A binder for the DUF1722 domain-containing protein of Salibacterium salarium faces a mixed, mostly helical surface, where aromatic and aliphatic side chains lie among charged and polar ones. It must cover the oily parts without stranding a charge away from water or a partner.

The target sequence: MDIVQIQNLKLATALTEKIWAANKYDVMAKGYQYYKFCSSYSKSMTSFLDTQLMLQNIRLMRGKPYNIDAYVNTMEHMWGYIKKEATTEEKETFHHYLNRSKHLPYSTFYQWNGSLKQAYCFFHQLLQKYPNNYLKHSGILFPEKYSAEITNKEGIFVIRNDRVWKII

The starting design, a 75-residue minibinder: MIFKKLLKLFKEIAKDYPLEPAFLILMLDILARRANSKERKIVQRYIKKVKEKDFTKKEVQKIALEFVKEMNKIN

In silico complex, binder last:
């Protein structure tokens, strides 16, 4: 099917903000300074060029390697969405894994200690038990099946060449 | 007005973090698109400066703070 340019700036901006929301924790896990910049920039978009630059920023930040301290901090942020649903035992288990991860040396994400991998896997188990609509769209948690396709009452949209397009 | 908001954000990040050269160049490019003639000359000079050598993250942070200082003198 064909794609067309979006003519409505408010729509393009809202879609770009939605794309940012899906990627913000992946970016935060690479460095809080990247998150801070992208988050603040997303609130300052006033033109189609701004939306294109925002999408470019997101793409470039997604290509960066994870930083272990930033990753741990990001898991703490995501934990905030489900912590009140969790049992005391679940809280203790998650914090046990996460705290042990903070002090071990790493060279790559795949060589990270078992505690960090355990914290990640345990968090996914908690999400199956305590579903969260916001986190289910987060790219850091669902990287293999991440879709750039967005559907709303205005139509179906895709990201191509750092732009959002409408499918017709 | 948007330039001053972005410059404030730039200053806040530069104060708190060592910076990769590529990240500083990205932020400067964004500032340049919103800059007037005087501001753009300064921004472009600092983009060139960061590209001239293989600076460390701490050195790039220092360059970013020098940029903020120079930019504040003309506002």
């Amino acid at each position: 099917m064909d794609i067309v340019q979006i003519q409505n700036l408010k729509l393009a901006t809202a879609l770009t903000e939605k794309i940012w929301a899906a990627n913000k924790y992946d970016v935060m896990a690479k460095g809080y300074q990247y998150y801070k910049f992208c988050s603040s920039y997303s609130k300052s978009m006033t033109s189609f060029l701004d939306t294109q630059l925002m999408l470019q920023n997101i793409r470039l930040m997604r290509g960066k390697p994870y930083n272990i301290d930033a990753y741990v901090n990001t898991m703490e942020h995501m934990w905030g969405y489900i912590k009140k649903e969790a049992t005391t035992e679940e809280k203790e288990t998650f914090h046990h894994y996460l705290n042990r991860s903070k002090h071990l040396p790493y060279s790559t994400f795949y060589q990270w200690n078992g505690s960090l991998k355990q914290a990640y896997c345990f968090f996914h188990q908690l999400l199956q038990k305590y579903p969260n609509n916001y986190l289910k769209h987060s790219g850091i948690l669902f990287p293999e099946k991440y879709s750039a396709e967005i559907t709303n009452k205005e139509g179906i949209f895709v990201i191509r060449n750092d732009r959002v397009w409408k499918i017709i | 007005m948007i330039f001053k908001k972005l410059l404030k954000l730039f200053k806040e990040i530069a104060k708190d973090y060592p910076l990769e050269p590529a990240f500083l160049i990205l932020m400067l490019d964004i500032l340049a698109r919103r800059a007037n003639s005087k501001e753009r000359k300064i921004v472009q000079r600092y983009i060139k400066k960061v590209k001239e050598k293989d600076f460390t993250k701490k050195e790039v942070q220092k360059i970013a703070l020098e940029f903020v200082k120079e930019m504040n003198k003309i506002n």

Every structure and outcome here is a computed prediction, not a laboratory measurement. Each mutant is compared with its parent, the best design up to that point.

Binder Glu20, in a loop, hydrogen-bonds to target Tyr34 and forms a salt bridge with target Lys64. With serine in place of Glu20, is the mutant predicted to bind worse than the parent?

Result: Yes, far worse. No reliable bound arrangement emerges, probably because serine is too short and lacks the charge to replace those links.

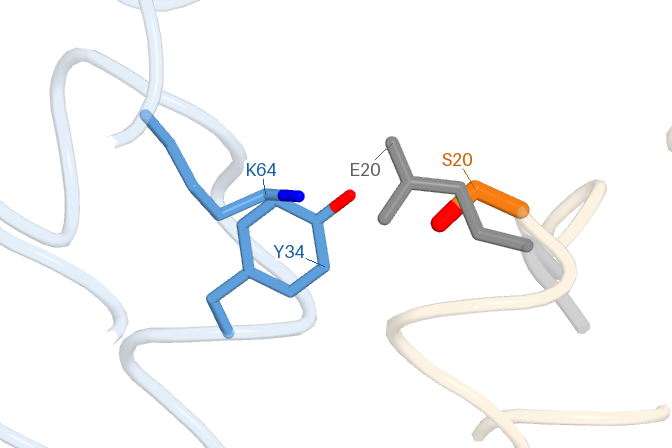
Serine in place of binder Glu20 near Tyr34 and Lys64, with the old side chain gray, the new one orange and target residues blue. Here and below, any dashes link polar atoms that lie close in one sampled model; the text follows the consensus of the predictions, so the two can differ.

Leu6, in the binder's first helix, rests against target Tyr41. With lysine in place of Leu6, does the modelled binder hold on as well as before?

Result: No, far less well, and its placement becomes uncertain. A charge is likely costly in this nonpolar contact.

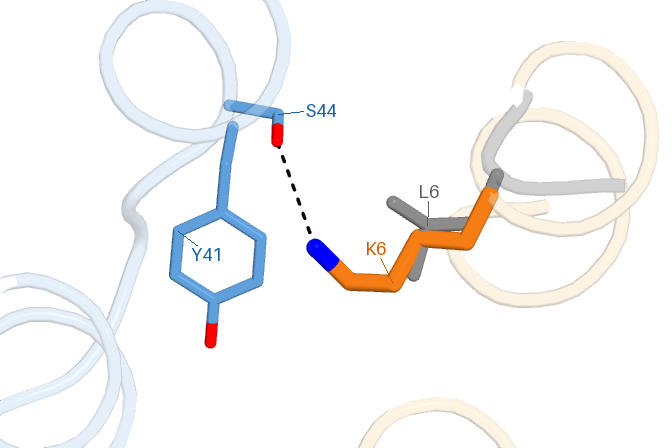
Lysine in place of binder Leu6, with target Tyr41 and Ser44.

Ile30, in the binder's second helix, lies against target Phe37 and Tyr41. Is predicted binding enhanced by valine in place of Ile30?

Result: Yes, enhanced, and this mutant becomes the parent. Valine touches both rings too, so the contacts do not explain the gain, though the smaller side chain may fit more comfortably.

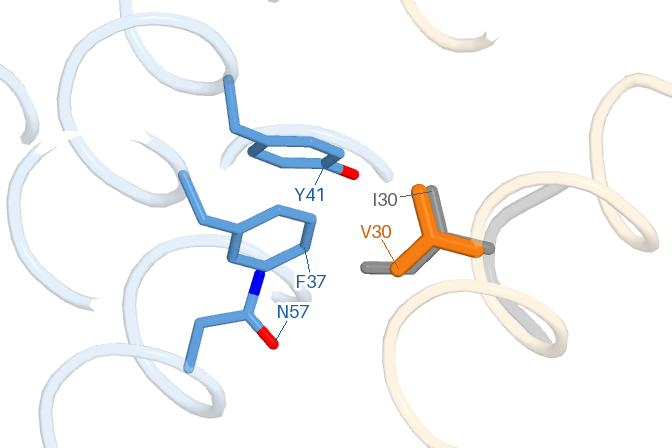
Valine in place of binder Ile30, with target Phe37, Tyr41 and Asn57.

Met27, also in the binder's second helix, touches target Phe37. Does tryptophan in place of Met27 compromise predicted binding?

Result: Yes, binding is compromised. Tryptophan meets target Tyr34 and Phe37 and hydrogen-bonds to Asn57, but the binder shifts and its Glu20 loses both polar links. The bulky ring seems to win contacts at the expense of better ones.

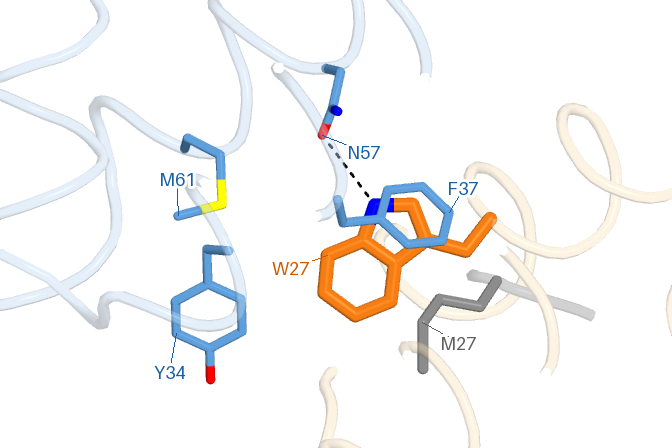
Tryptophan in place of binder Met27, with target Tyr34, Phe37, Asn57 and Met61.

Ile2, near the start of the binder's first helix, only grazes target Ser44. Would leucine in place of Ile2 tighten or loosen the predicted grip?

Result: Neither, likely, and the parent stays. Leucine brushes Ser44 just as lightly, so branching probably matters little here.

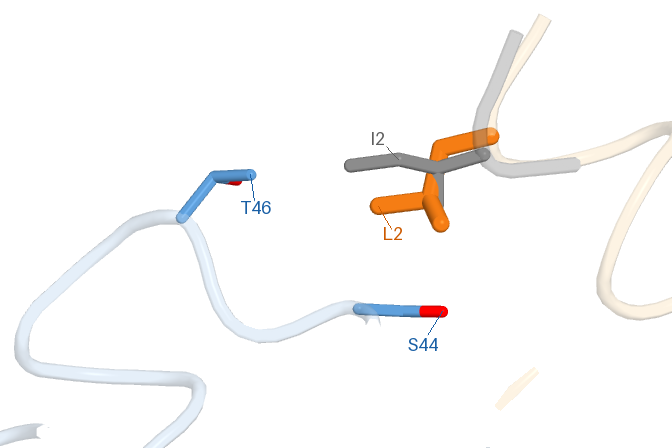
Leucine in place of binder Ile2, with target Ser44 and Thr46.

Val60, in the binder's fourth helix, has no lasting contact with the target. With asparagine in place of Val60, would predicted binding suffer?

Result: No, it would actually improve, and the change is carried forward. Asparagine makes no steady contact either, so the reason is unclear and may lie within the binder itself.

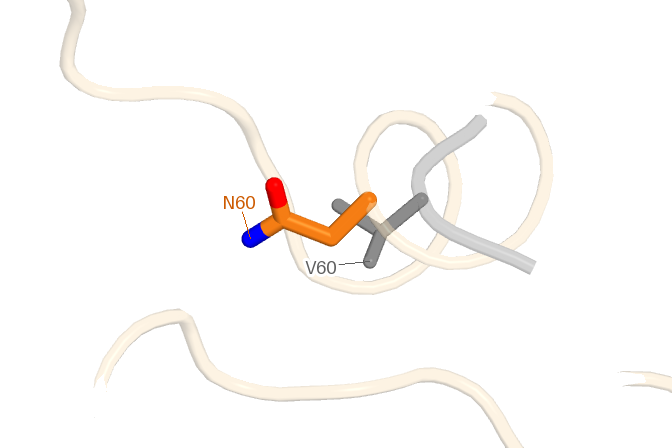
Asparagine in place of binder Val60, with no target residue close enough to draw.

Leu26, in the binder's second helix, sits against target Phe37. With phenylalanine in place of Leu26, is the mutant predicted to bind worse than the parent?

Result: Yes, it is worse. The ring reaches target Phe37, Tyr41 and Asn57, but binder Leu9 leaves target Ser40 and binder Phe23 leaves target Met61. The added bulk may unsettle the surrounding fit.

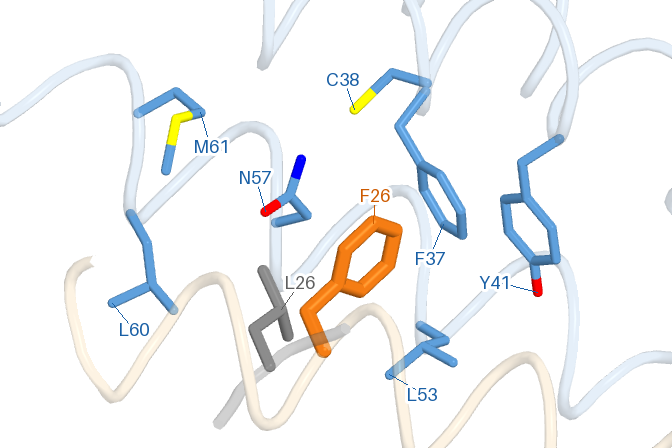
Phenylalanine in place of binder Leu26, with target residues including Phe37, Tyr41 and Asn57.

Binder Glu20 now leans on target Tyr34 as well as hydrogen-bonding to it and pairing with Lys64. With proline in place of Glu20, does the modelled binder hold on as well?

Result: No, far less well, with no trustworthy placement. Proline's side chain can supply neither polar link, which probably explains the loss.

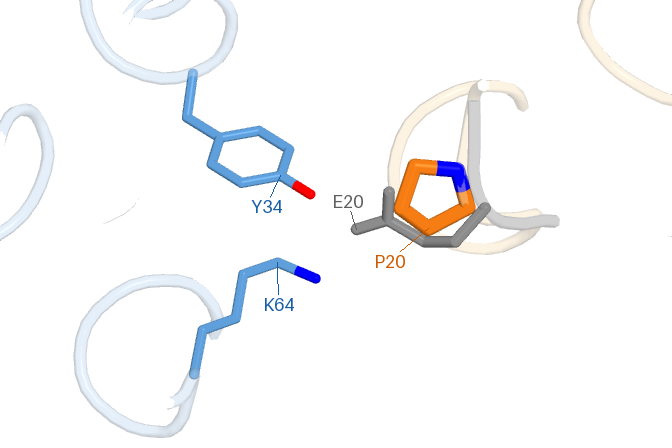
Proline in place of binder Glu20, with target Tyr34 and Lys64.

Binder Met27 still lies against target Phe37. Is predicted binding enhanced by lysine in place of Met27?

Result: No, greatly diminished, and the complex cannot be modelled with confidence. Lysine is long and flexible like methionine, but its charge presumably suits this oily patch poorly.

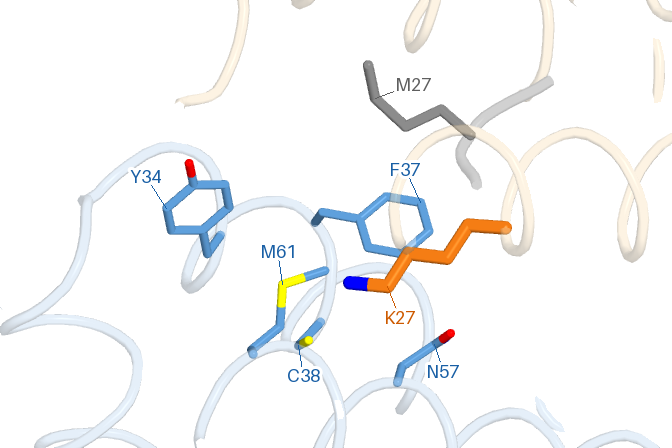
Lysine in place of binder Met27, laid onto the parent's pose, with target residues including Tyr34, Phe37 and Met61.

Leu9, in the binder's first helix, presses on target Lys36, Phe37 and Ser40. Does alanine in place of Leu9 compromise predicted binding?

Result: It doesn't; it strengthens it, giving a new parent. Alanine only skims those residues, but its neighbors gain contacts: binder Leu6 with target Ser40, Glu12 with Lys36, and Ile13 with Gln33. Less bulk may let the helix settle closer.

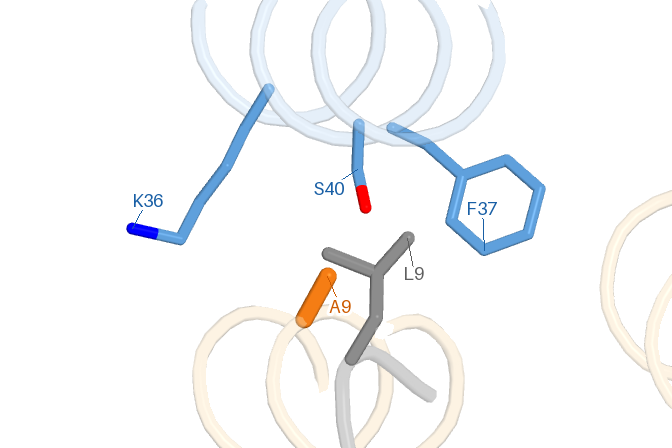
Alanine in place of binder Leu9, with target Lys36, Phe37 and Ser40.

In this parent, binder Leu26 touches target Phe37 and Asn57. Would phenylalanine in place of Leu26 now tighten or loosen the predicted grip?

Result: Loosen it. The ring keeps both partners and binder Leu6 gains target Tyr41, so the contacts offer no clear cause. Two losses in different parents suggest that leucine's shape fits better.

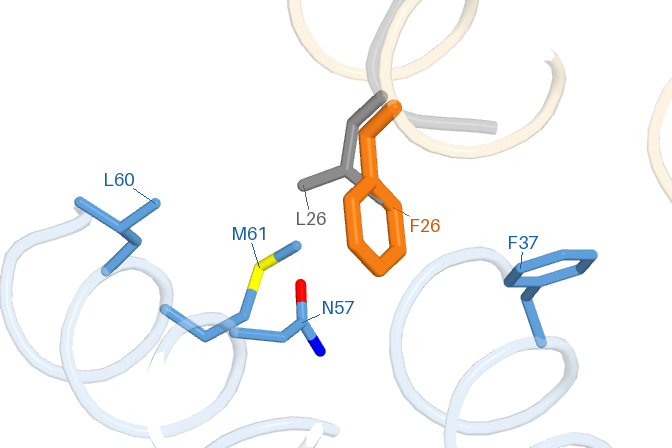
Phenylalanine in place of binder Leu26, with target Phe37, Asn57, Leu60 and Met61.

Arg34, in the binder's second helix, forms a salt bridge with target Asp50 and hydrogen-bonds to the backbone of Ser44. With histidine in place of Arg34, would predicted binding suffer?

Result: No, it would hold about steady, and the parent is kept. Histidine gives up both links but hydrogen-bonds to Asp50, which may be enough here.

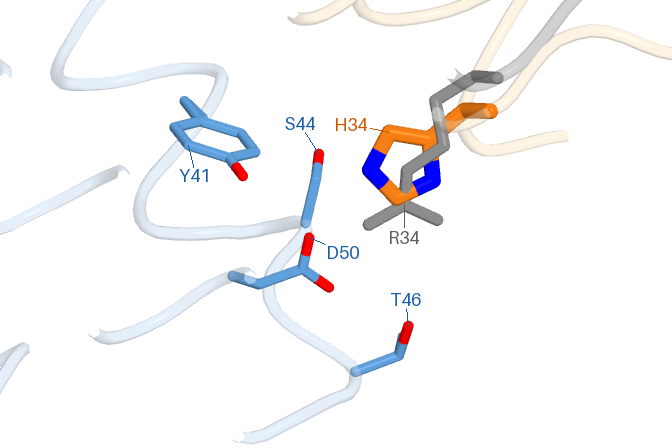
Histidine in place of binder Arg34, with target Tyr41, Ser44, Thr46 and Asp50.

Binder Glu20 retains its links to target Tyr34 and Lys64 in the parent carrying Ala9. With proline in place of Glu20 here, is the mutant predicted to bind worse?

Result: Yes, far worse. Proline scarcely reaches Tyr34, both polar links vanish, and binder Leu26 loses target Phe37. The gain from Ala9 apparently cannot make up for the missing glutamate.

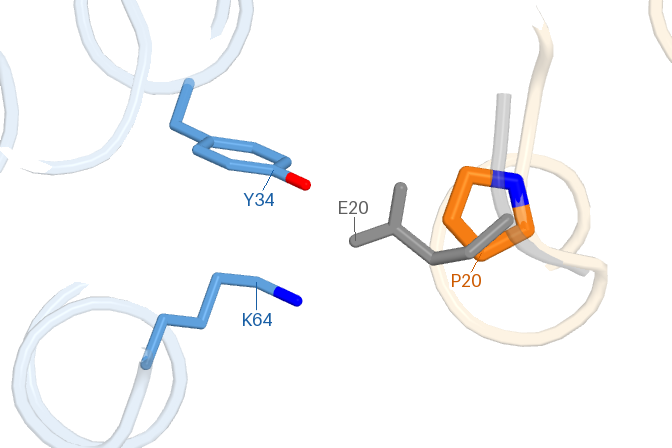
Proline in place of binder Glu20, with target Tyr34 and Lys64.

Arg33, in the binder's second helix, lies along target Leu49 and Leu53 and forms a salt bridge with Asp50. With tryptophan in place of Arg33, does the modelled binder hold on as well?

Result: No, far less well. Tryptophan keeps only Leu49, and binder Arg34 loses its bond to the target's Ser44 backbone. Arginine likely suits this spot because its nonpolar stem covers the leucines while its charged tip meets the aspartate.

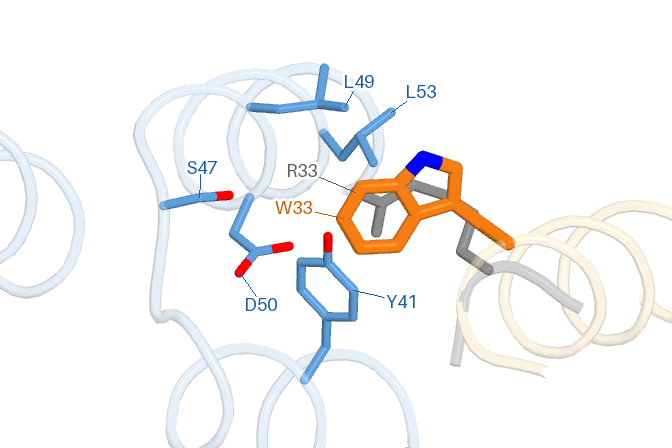
Tryptophan in place of binder Arg33, with target residues including Leu49, Asp50 and Leu53.

Binder Glu20 touches the ring of target Tyr34 besides bonding to that residue and to Lys64. Is predicted binding enhanced by tryptophan in place of Glu20?

Result: No, greatly diminished, with no dependable pose. Small, rigid and bulky replacements all fare badly, which points to the shared loss of the carboxylate.

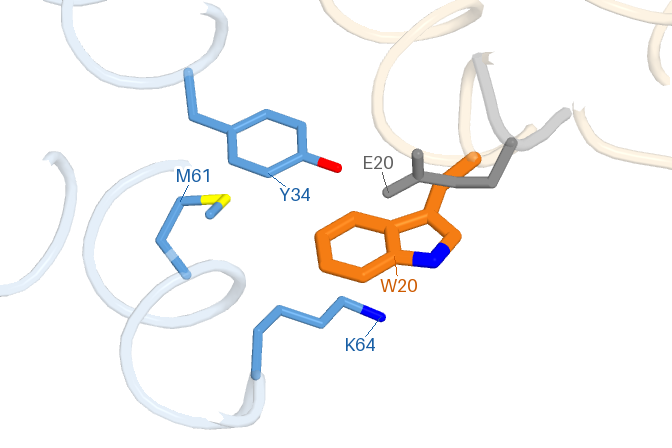
Tryptophan in place of binder Glu20, with target Tyr34, Met61 and Lys64.

Phe23, in the binder's second helix, nestles among target Gln33, Tyr34, Phe37 and Met61. Does isoleucine in place of Phe23 compromise predicted binding?

Result: Yes, binding is compromised. Isoleucine meets target Leu60 and Lys64 instead, and binder Tyr17 loses target Gln33. A broad, flat ring probably fills this space better than a branched chain.

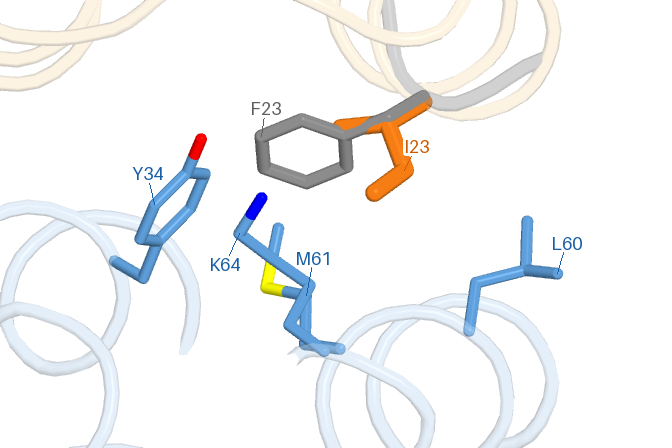
Isoleucine in place of binder Phe23, the parent laid onto the new pose, with target Tyr34, Leu60, Met61 and Lys64.

The best design overall carries valine in place of Ile30, asparagine in place of Val60 and alanine in place of Leu9. It is predicted to bind far better than the starting design, with a confidently modelled interface.

Its sequence: MIFKKLLKAFKEIAKDYPLEPAFLILMLDVLARRANSKERKIVQRYIKKVKEKDFTKKENQKIALEFVKEMNKIN

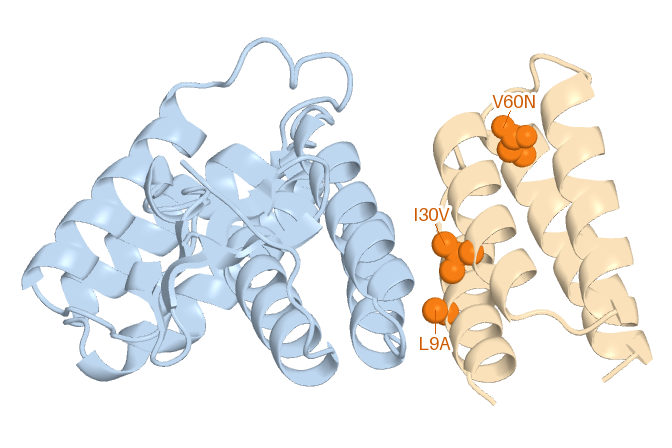
The final complex, with the target pale blue, the binder pale orange and the changed side chains as orange spheres.

For this target, the predictions favor a nonpolar cover over Phe37, supplied by binder Ile13, Phe23, Leu26, Met27 and Val30. An aromatic ring suits position 23, while smaller side chains do better at 9 and 30. Asparagine is favored at 60, away from the interface.

Around that core, the predictions favor glutamate at binder position 20 for target Tyr34 and Lys64, and arginine at 33 for target Leu49, Asp50 and Leu53. Binder Glu12 pairs with target Lys36, though it is not tested. Position 34 tolerates histidine, and position 2 leucine. They argue against replacing Glu20, putting lysine at 6 or 27, or adding large rings at 26, 27 or 33, even where a ring touches more of the target.